# Mutating a nanobody against a phage ABA sandwich domain-containing protein

Target, a phage ABA sandwich domain-containing protein: MTDRELLELAAKAAGIEVWPGIGVQSHMLFTRSAKSGYDGRVTGVEWNPLTDDGDALRLAVALRMEIDHNHPSDETPWVSVRAHPMRMCAVEDFEDECQRTAATRHAIVRTAAAIGETMQ

Starting nanobody: QVQLQESGGGLVQAGGSLRLSCAASGTTLDVDYFGWYRQAPGKERELVAGINRDGFTSYADSVKSRFTISRDNAKNTVYLQMNSLKPEDTAVYYCAAIYRDPRPRRYWGQGTQVTVSS

Here is the predicted structure of the unmutated complex.
């Protein structure tokens, strides 16, 4: 599954309206800016919870996700994310603690995408 | 304490099948998440398949449609059915079990060798 497909499913799960960019931005997803009105002028901002902490946090909050960090005694670091009551879960492995934030964003998106995949 | 025992590995010809099993014991708690990992010589350990308490599954792209993970909650056992095996599937296969209570911890089995001959 591509990152674009993953992000589209994650947006679907959270009820977030997204659209693709145009031209050189055609591989990016956009959402309504907080400053946008509904007067026929649309101001889009990029939406990408894989790379943006704010987008990831808002996604996790929207789906009331649980984020679990490994016990300190574990041999290798990992993070898991799940959404209750859907009980979807994703586990991400990494090597260094500097990767924990990105791994957490990725687990959030994968969990949201799994929920979106069940929706029609 | 918590112990994981893999079985079912061995030598098989390309195109063949194997079924791995892993039983978790040493606690009355149910396993929250089982994962199958593999490590080929000179490579990093990679997640192959995972299954949560409710039976939701995930797979690495390299094994999707060929491998099937399943679990028997009454036996605290996870299985990996491996079909259409390729030489690149040759690795030591490890099961991992995550328990959430009292805190999230992951335990590992000792591994079982799978060798796929051409």
């Amino acid at each position: 599954m591509t990152d674009r497909e993953l992000l589209e499913l994650a947006a679907k799960a959270a009820g977030i309206e997204v659209w693709p960019g145009i031209g050189v931005q055609s591989h990016m997803l956009f959402t309504r800016s907080a400053k946008s009105g509904y007067d026929g002028r649309v101001t889009g901002v990029e939406w990408n919870p894989l790379t943006d902490d704010g987008d990831a946090l808002r996604l996790a909050v929207a789906l009331r996700m649980e984020i679990d960090h490994n016990h300190p005694s574990d041999e290798t670091p990992w993070v898991s994310v799940r959404a209750h009551p859907m009980r979807m879960c994703a586990v991400e492995d990494f090597e260094d603690e500097c990767q924990r934030t990105a791994a957490t964003r990725h687990a959030i998106v994968r969990t949201a995408a799994a929920i979106g995949e069940t929706m029609q | 304490q918590v112990q994981l025992q893999e079985s079912g590995g061995g030598l098989v010809q390309a195109g063949g099948s194997l079924r791995l099993s892993c039983a978790a014991s040493g606690t009355t708690l149910d396993v929250d998440y089982f994962g199958w990992y593999r490590q080929a010589p000179g490579k990093e350990r990679e997640l192959v398949a995972g299954i949560n308490r409710d039976g939701f599954t995930s797979y690495a792209d390299s094994v999707k449609s060929r491998f099937t993970i399943s679990r028997d909650n009454a036996k605290n056992t996870v299985y990996l059915q491996m079909n259409s095996l390729k030489p690149e599937d040759t690795a030591v296969y490890y099961c991992a079990a995550i328990y959430r209570d009292p805190r999230p911890r992951r335990y590992w089995g000792q591994g079982t060798q799978v060798t796929v001959s051409s």

All structures and binding effects described here were predicted by computation, and none was measured.

## Candidate 1: Pro104 to Ala

Changing the nanobody's Pro104 to Ala (numbering is sequential along each chain) ranked far worse than the parent sequence, meaning the best design so far. In CDR3, the proline had rested against target Asp68 and Trp78 while its backbone hydrogen-bonded to the backbone of target His71. With alanine, the complex could not be modelled reliably. Alanine can form the same backbone bond, so the loss probably reflected the proline ring, which both stiffens a loop and offers a nonpolar surface.

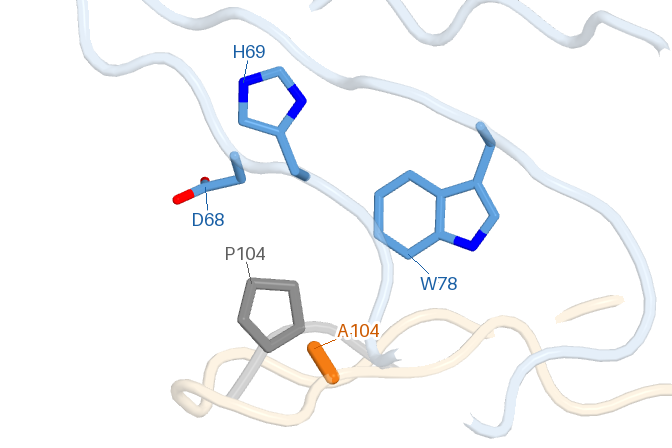
Pro104 to Ala laid onto the parent's pose, with the old side chain in gray, the new one in orange and target Asp68, His69 and Trp78 in blue. Each close-up shows one of several predicted models, with close polar atoms joined by dashes; the text goes by what most predictions agree on, which may be fewer bonds.

## Candidate 2: Asp32 to Glu and Arg106 to Tyr

Together, Asp32 to Glu in CDR1 and Arg106 to Tyr in CDR3 were predicted to impair binding severely. Asp32 had formed a salt bridge with target Arg82. Arg106 had paired with target Asp93, lain against Trp78 and hydrogen-bonded to Thr76 and, through its backbone, to Asp74. No dependable pose emerged for the variant. Tyrosine cannot replace arginine's positive charge, a plausible cause, although the two mutations were not separated.

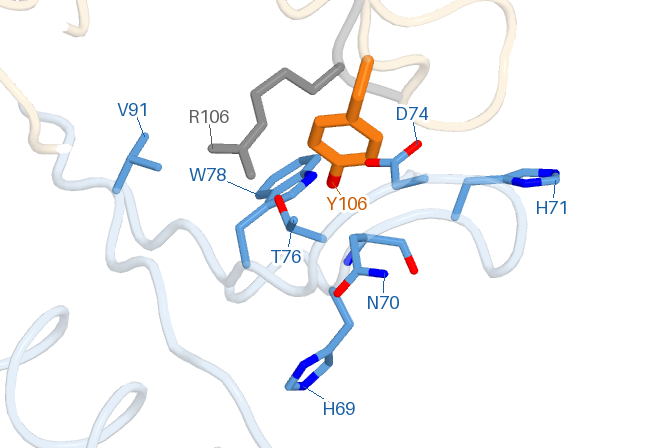
Arg106 to Tyr laid onto the parent's pose, near target Asp74, Thr76, Trp78 and Val91.

## Candidate 3: Asp54 to Thr

The CDR2 mutation Asp54 to Thr was far inferior by the score. The aspartate had sat against target Arg87 and formed a salt bridge with it, whereas the threonine variant could not be placed with confidence. A neutral, branched side chain was presumably a poor partner for that positively charged arginine.

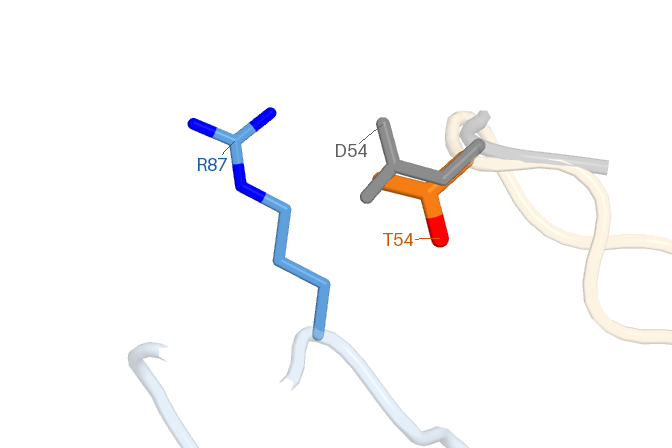
Asp54 to Thr superimposed on the parent's pose, beside target Arg87.

## Candidate 4: Ser58 to Asp

Ser58 to Asp, also in CDR2, ranked far worse than the parent sequence. The serine had only grazed target Arg110. An aspartate might have been expected to attract that arginine, yet the prediction yielded no trustworthy complex. So slight an original contact did not explain so large a drop.

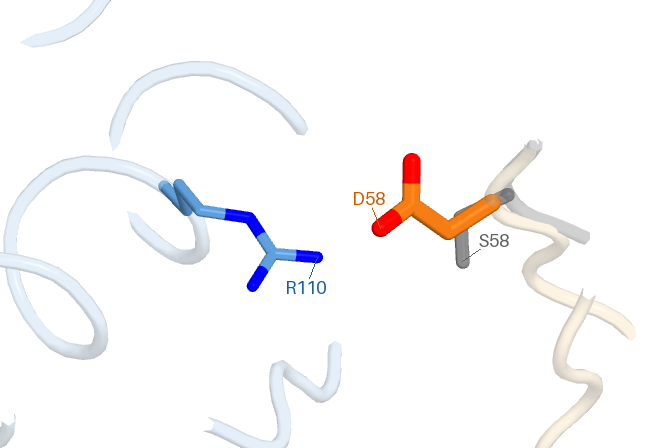
Ser58 to Asp laid onto the parent's pose, with target Arg110.

## Candidate 5: Asp54 to Thr and Arg105 to Lys

Combining Asp54 to Thr with Arg105 to Lys in CDR3 was predicted to diminish binding greatly. Arg105 had leaned on target His71 and hydrogen-bonded to Ser73. Lysine kept the charge, but the pose was too uncertain to show whether it kept those contacts. Since removing the Asp54 salt bridge to target Arg87 had already accompanied a large drop, this candidate said little about lysine.

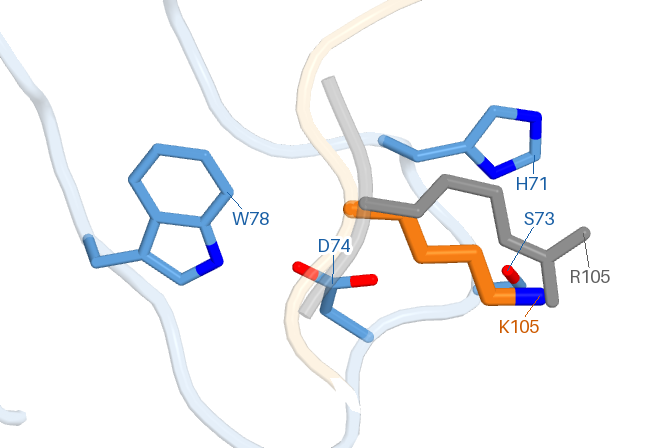
Arg105 to Lys overlaid on the parent's pose, among target His71, Ser73, Asp74 and Trp78.

## Candidate 6: Arg105 to Tyr

On its own, Arg105 to Tyr was predicted to improve binding. The arginine's contact with target His71 and its hydrogen bond to Ser73 gave way to a tyrosine lying against Ser73 and Asp74. Nearby, nanobody Arg106 gained a hydrogen bond to the backbone of target Thr76, and nanobody Trp108 also hydrogen-bonded to that threonine. The ring may have seated the end of CDR3 more snugly along this target loop. Tyr105 was carried forward in the new parent sequence.

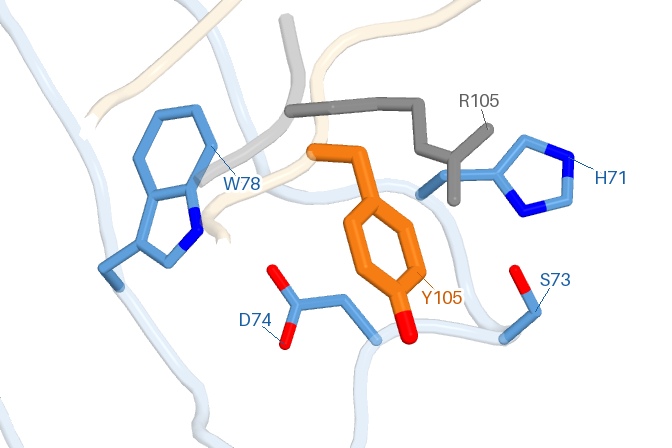
Arg105 to Tyr, with target His71, Ser73, Asp74 and Trp78.

## Candidate 7: Pro104 to Ala

Repeated next to Tyr105, Pro104 to Ala ranked far worse than the new parent sequence. The proline had still touched target Trp78 and shared a backbone hydrogen bond with His71, and without it the pose was again unreliable. The neighbouring tyrosine evidently did not compensate.

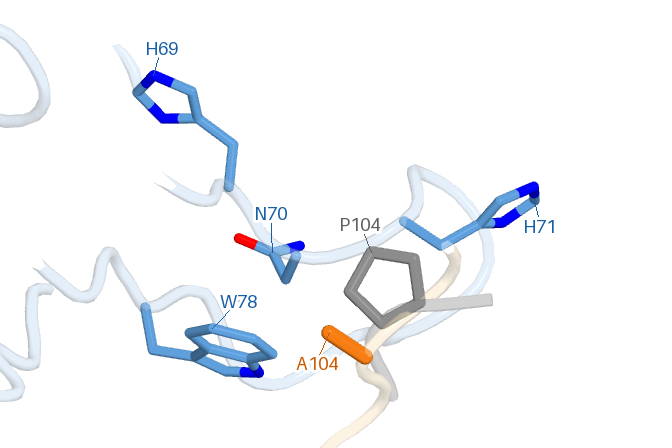
Pro104 to Ala laid onto the pose of the Tyr105 parent, near target His69, Asn70, His71 and Trp78.

## Candidate 8: Ser58 to Asp and Pro104 to Ala

The pairing of Ser58 to Asp with Pro104 to Ala was far inferior by the score. In this parent, Ser58 had no consistent contact with the target, while Pro104 met target His71 and Trp78. Each mutation had already fared badly alone, and together they likewise produced no credible pose.

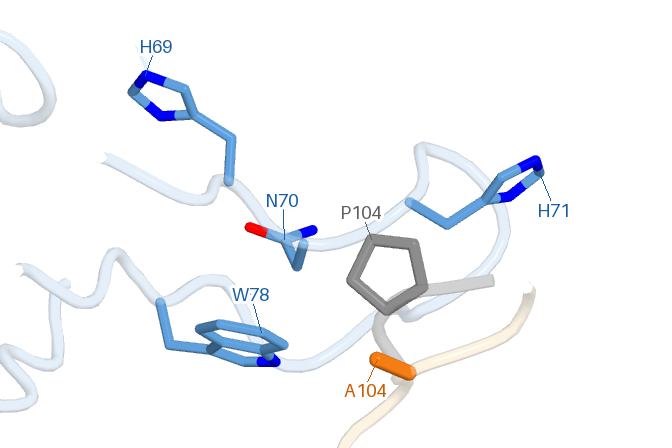
Pro104 to Ala from the double mutant, laid onto the parent's pose beside target His71 and Trp78.

## Candidate 9: Asn52 to Phe and Tyr105 to Glu

Asn52 to Phe in CDR2, made with Tyr105 to Glu, was predicted to impair binding. Position 52 traded a hydrogen bond to the backbone of target Arg87 for contact with Arg82 and Cys89. Glu105 hydrogen-bonded to target Ser73 but lacked the tyrosine's fit against Ser73 and Asp74. Elsewhere, nanobody Tyr33 lost touch with target Cys89, and nanobody Asp61 lost a hydrogen bond to the backbone of target Met1. The phenylalanine may have crowded Tyr33, or the glutamate may have sat poorly near the acidic Asp74.

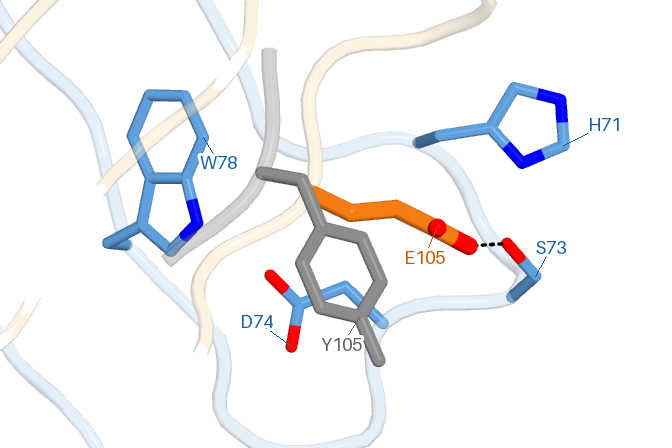
Tyr105 to Glu, with target His71, Ser73, Asp74 and Trp78.

## Candidate 10: Arg100 to Phe and Tyr105 to Arg

With Arg100 to Phe and Tyr105 to Arg, both in CDR3, the nanobody ranked worse. Arg100 had formed salt bridges with target Glu66 and Asp68 while pressing against the like-charged Arg82. Phenylalanine lay against Asp68 and Arg82 without those charge interactions, and the restored Arg105 touched target His71 and paired with Asp74.

The pose shifted, costing nanobody Asp32 its salt bridge to target Arg82, framework Tyr37 its close fit against target Asp93, and nanobody Arg106 its backbone bond to target Asp74. Because this candidate also undid an earlier gain, the phenylalanine's own effect stayed unclear.

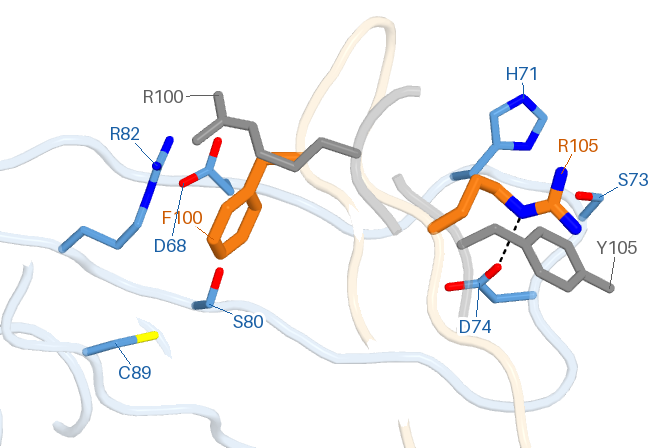
Arg100 to Phe and Tyr105 to Arg, with target Asp68, His71, Asp74 and Arg82.

## Candidate 11: Ile98 to Thr and Arg103 to Met

The CDR3 mutations Ile98 to Thr and Arg103 to Met were predicted to diminish binding sharply. Ile98 had nestled against target Trp78 and Val91, and Arg103 against target His71, but the variant had no convincing placement. A smaller, polar threonine probably suited the hydrophobic patch less well, though the methionine could also have contributed.

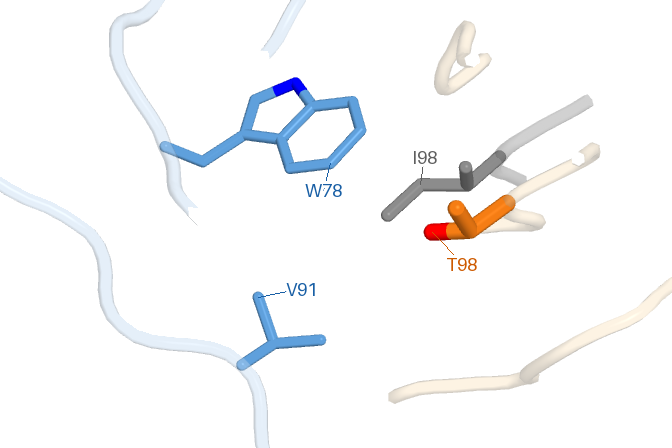
Ile98 to Thr, beside target Trp78 and Val91.

## Candidate 12: Pro104 to Ser and Tyr105 to Asp

Changing Pro104 to Ser and Tyr105 to Asp left the design far inferior by the score. The original pair had followed the target surface at His71, Ser73, Asp74 and Trp78, and the replacements gave no reliable complex. Serine may have loosened the loop, as suspected for alanine, while aspartate would have brought a negative charge near target Asp74.

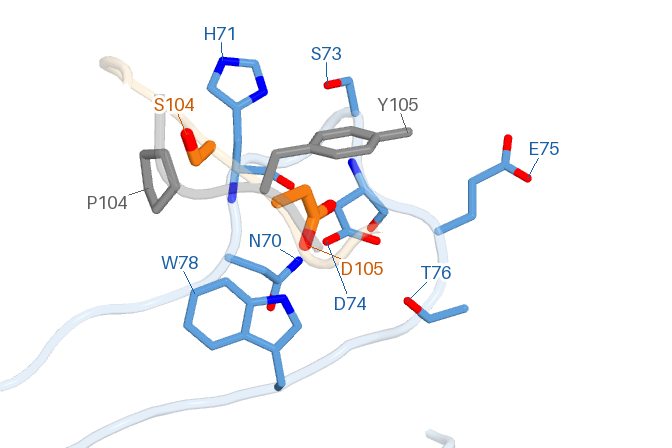
Pro104 to Ser and Tyr105 to Asp laid onto the parent's pose, near target His71, Ser73, Asp74 and Trp78.

## Candidate 13: Ser58 to Asn and Tyr105 to Arg

Ser58 to Asn together with Tyr105 to Arg ranked worse than the parent sequence. Unlike the serine, Asn58 brushed target Cys89 and Arg110. Arg105 regained its contacts with target His71 and Ser73 and formed a salt bridge with Asp74, while nanobody Pro104 again reached target Asp68. However, the hydrogen bonds that nanobody Arg106 and Trp108 had gained to target Thr76 in candidate 6 disappeared. This suggested that the arrangement around Tyr105 mattered more than an added salt bridge, although Asn58 was not tested alone.

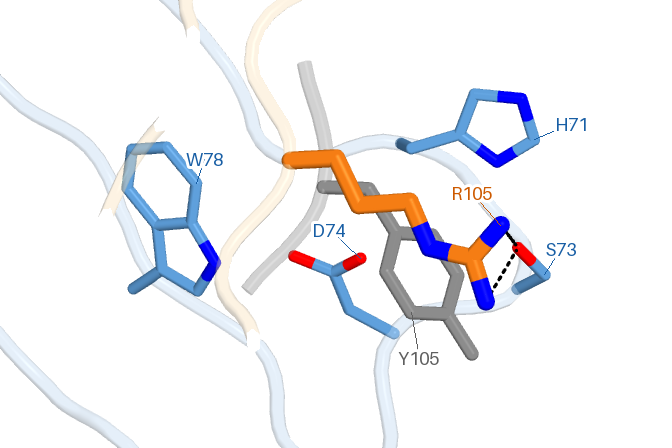
Tyr105 to Arg, with target His71, Ser73, Asp74 and Trp78.

## Candidate 14: Arg100 to Tyr

As a single mutation, Arg100 to Tyr was predicted to impair binding severely. It removed the charge that had paired with target Glu66 and Asp68, and the resulting model was too uncertain to reveal any replacement contacts. In this sequence, tyrosine apparently did not make up for the loss.

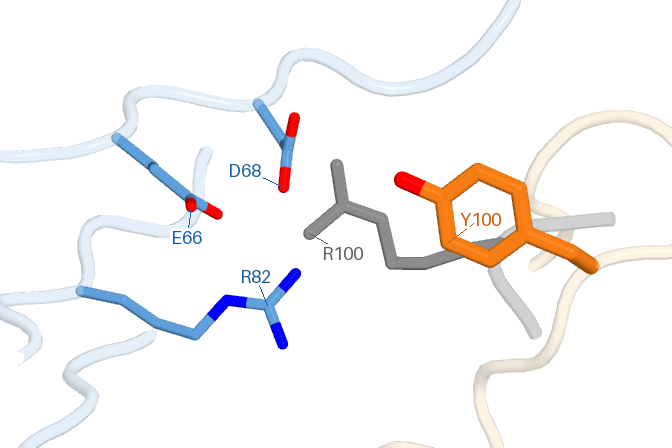
Arg100 to Tyr superimposed on the parent's pose, with target Glu66, Asp68 and Arg82.

## Candidate 15: Arg100 to Tyr and Arg103 to His

Accompanied by Arg103 to His, Arg100 to Tyr was predicted to boost binding greatly, and both mutations joined the parent sequence. In place of the arginine's salt bridges, Tyr100 lay across target Asp68, Ser80 and Arg82 and hydrogen-bonded to Ser80, with no positive charge to oppose Arg82. His103 touched target His71, as the arginine had. Nanobody Pro104 gained contact with target His69, while nanobody Asp32, Tyr105 and Arg106 lost their links to target Arg82, Ser73 and the Thr76 backbone, respectively.

Only His103 distinguished this candidate from the previous one, yet its contacts did not explain the reversal. The shorter side chain perhaps let CDR3 settle so that the tyrosine could fit. His103 was never tried alone, so the gain could be assigned only to the pair.

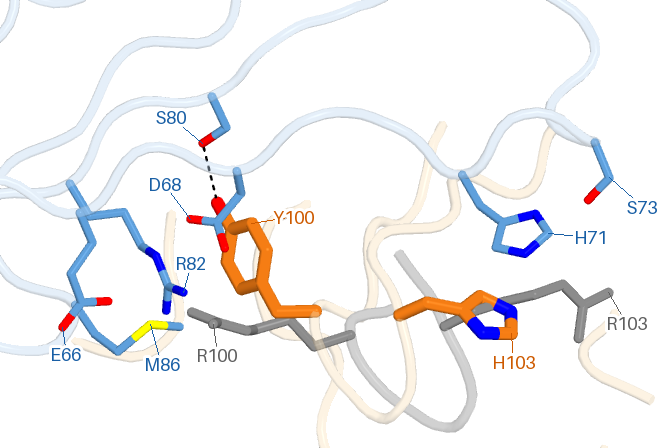
Arg100 to Tyr and Arg103 to His, with target Glu66, Asp68, His71, Ser80 and Arg82.

## Candidate 16: Asn52 to Gly and Tyr100 to Asp

Asn52 to Gly with Tyr100 to Asp ranked far worse than the updated parent sequence. Asn52 had hydrogen-bonded to the backbone of target Arg87 and touched Cys89, whereas glycine made no lasting contact. Asp100 merely skimmed target Arg82, giving up the tyrosine's contacts with Asp68 and Ser80. Nanobody Asp32 recovered its salt bridge to Arg82, but nanobody Arg53 came near the like-charged target Arg87, and Pro104 parted from target His69. Both mutations removed contact surface, so either could have driven the drop.

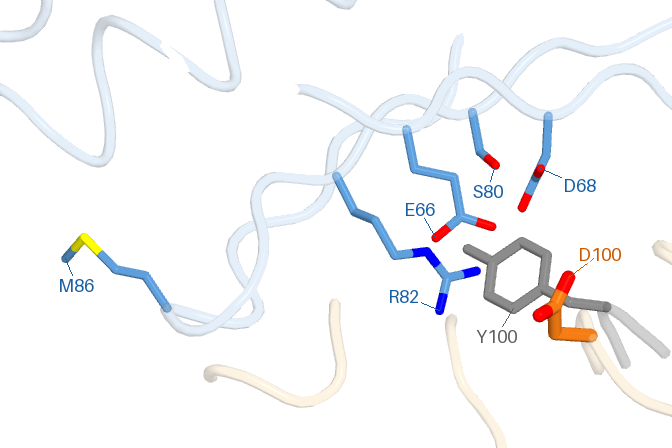
Tyr100 to Asp, with target Glu66, Asp68, Ser80 and Arg82.

## The design with Arg100 to Tyr, Arg103 to His and Arg105 to Tyr

Candidate 15 was the best design overall. It ranked far better than the starting nanobody, and its interface was predicted with confidence.

Final nanobody: QVQLQESGGGLVQAGGSLRLSCAASGTTLDVDYFGWYRQAPGKERELVAGINRDGFTSYADSVKSRFTISRDNAKNTVYLQMNSLKPEDTAVYYCAAIYYDPHPYRYWGQGTQVTVSS

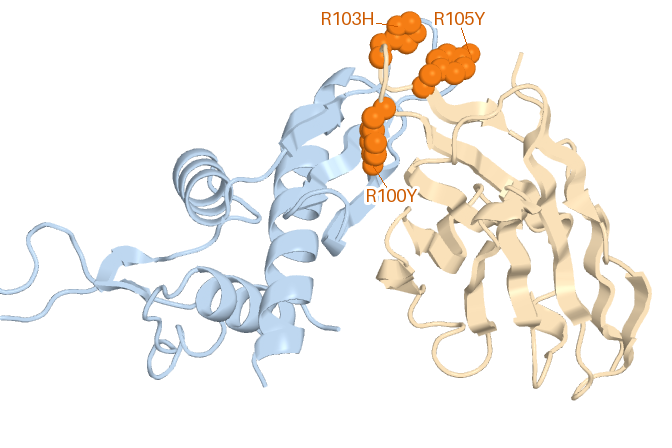
The whole final complex, with the target in pale blue, the nanobody in pale orange and its changed side chains, Tyr100, His103 and Tyr105, as orange spheres.

## What the predictions favored against this target

CDR3 carried much of the modelled interface. The predictions favored tyrosine at nanobody position 100, covering target Asp68, Ser80 and Arg82, provided histidine occupied position 103. They also favored proline at 104, against target His71 and Trp78, and the uncharged ring of tyrosine at 105, beside target Asp74. A hydrophobic Ile98 against target Trp78 and Val91 and a positive Arg106 facing target Asp93 seemed worth keeping, though each was changed only alongside another residue.

In CDR2, the predictions preferred an acidic Asp54 near target Arg87 and, less certainly, an Asn52 able to hydrogen-bond to that residue's backbone. Untested aromatic residues added to the interface: nanobody Tyr33 on target Cys89 and Val91, Tyr37 on target Asp93, and Phe56 on target Met88, Cys89 and Ala114.

The predictions argued most clearly against replacing Pro104, against threonine at 54 or aspartate at 58, and against introducing Tyr100 while keeping Arg103. Every candidate that exchanged Tyr105 for a charged residue also ranked worse, though always with a second mutation present.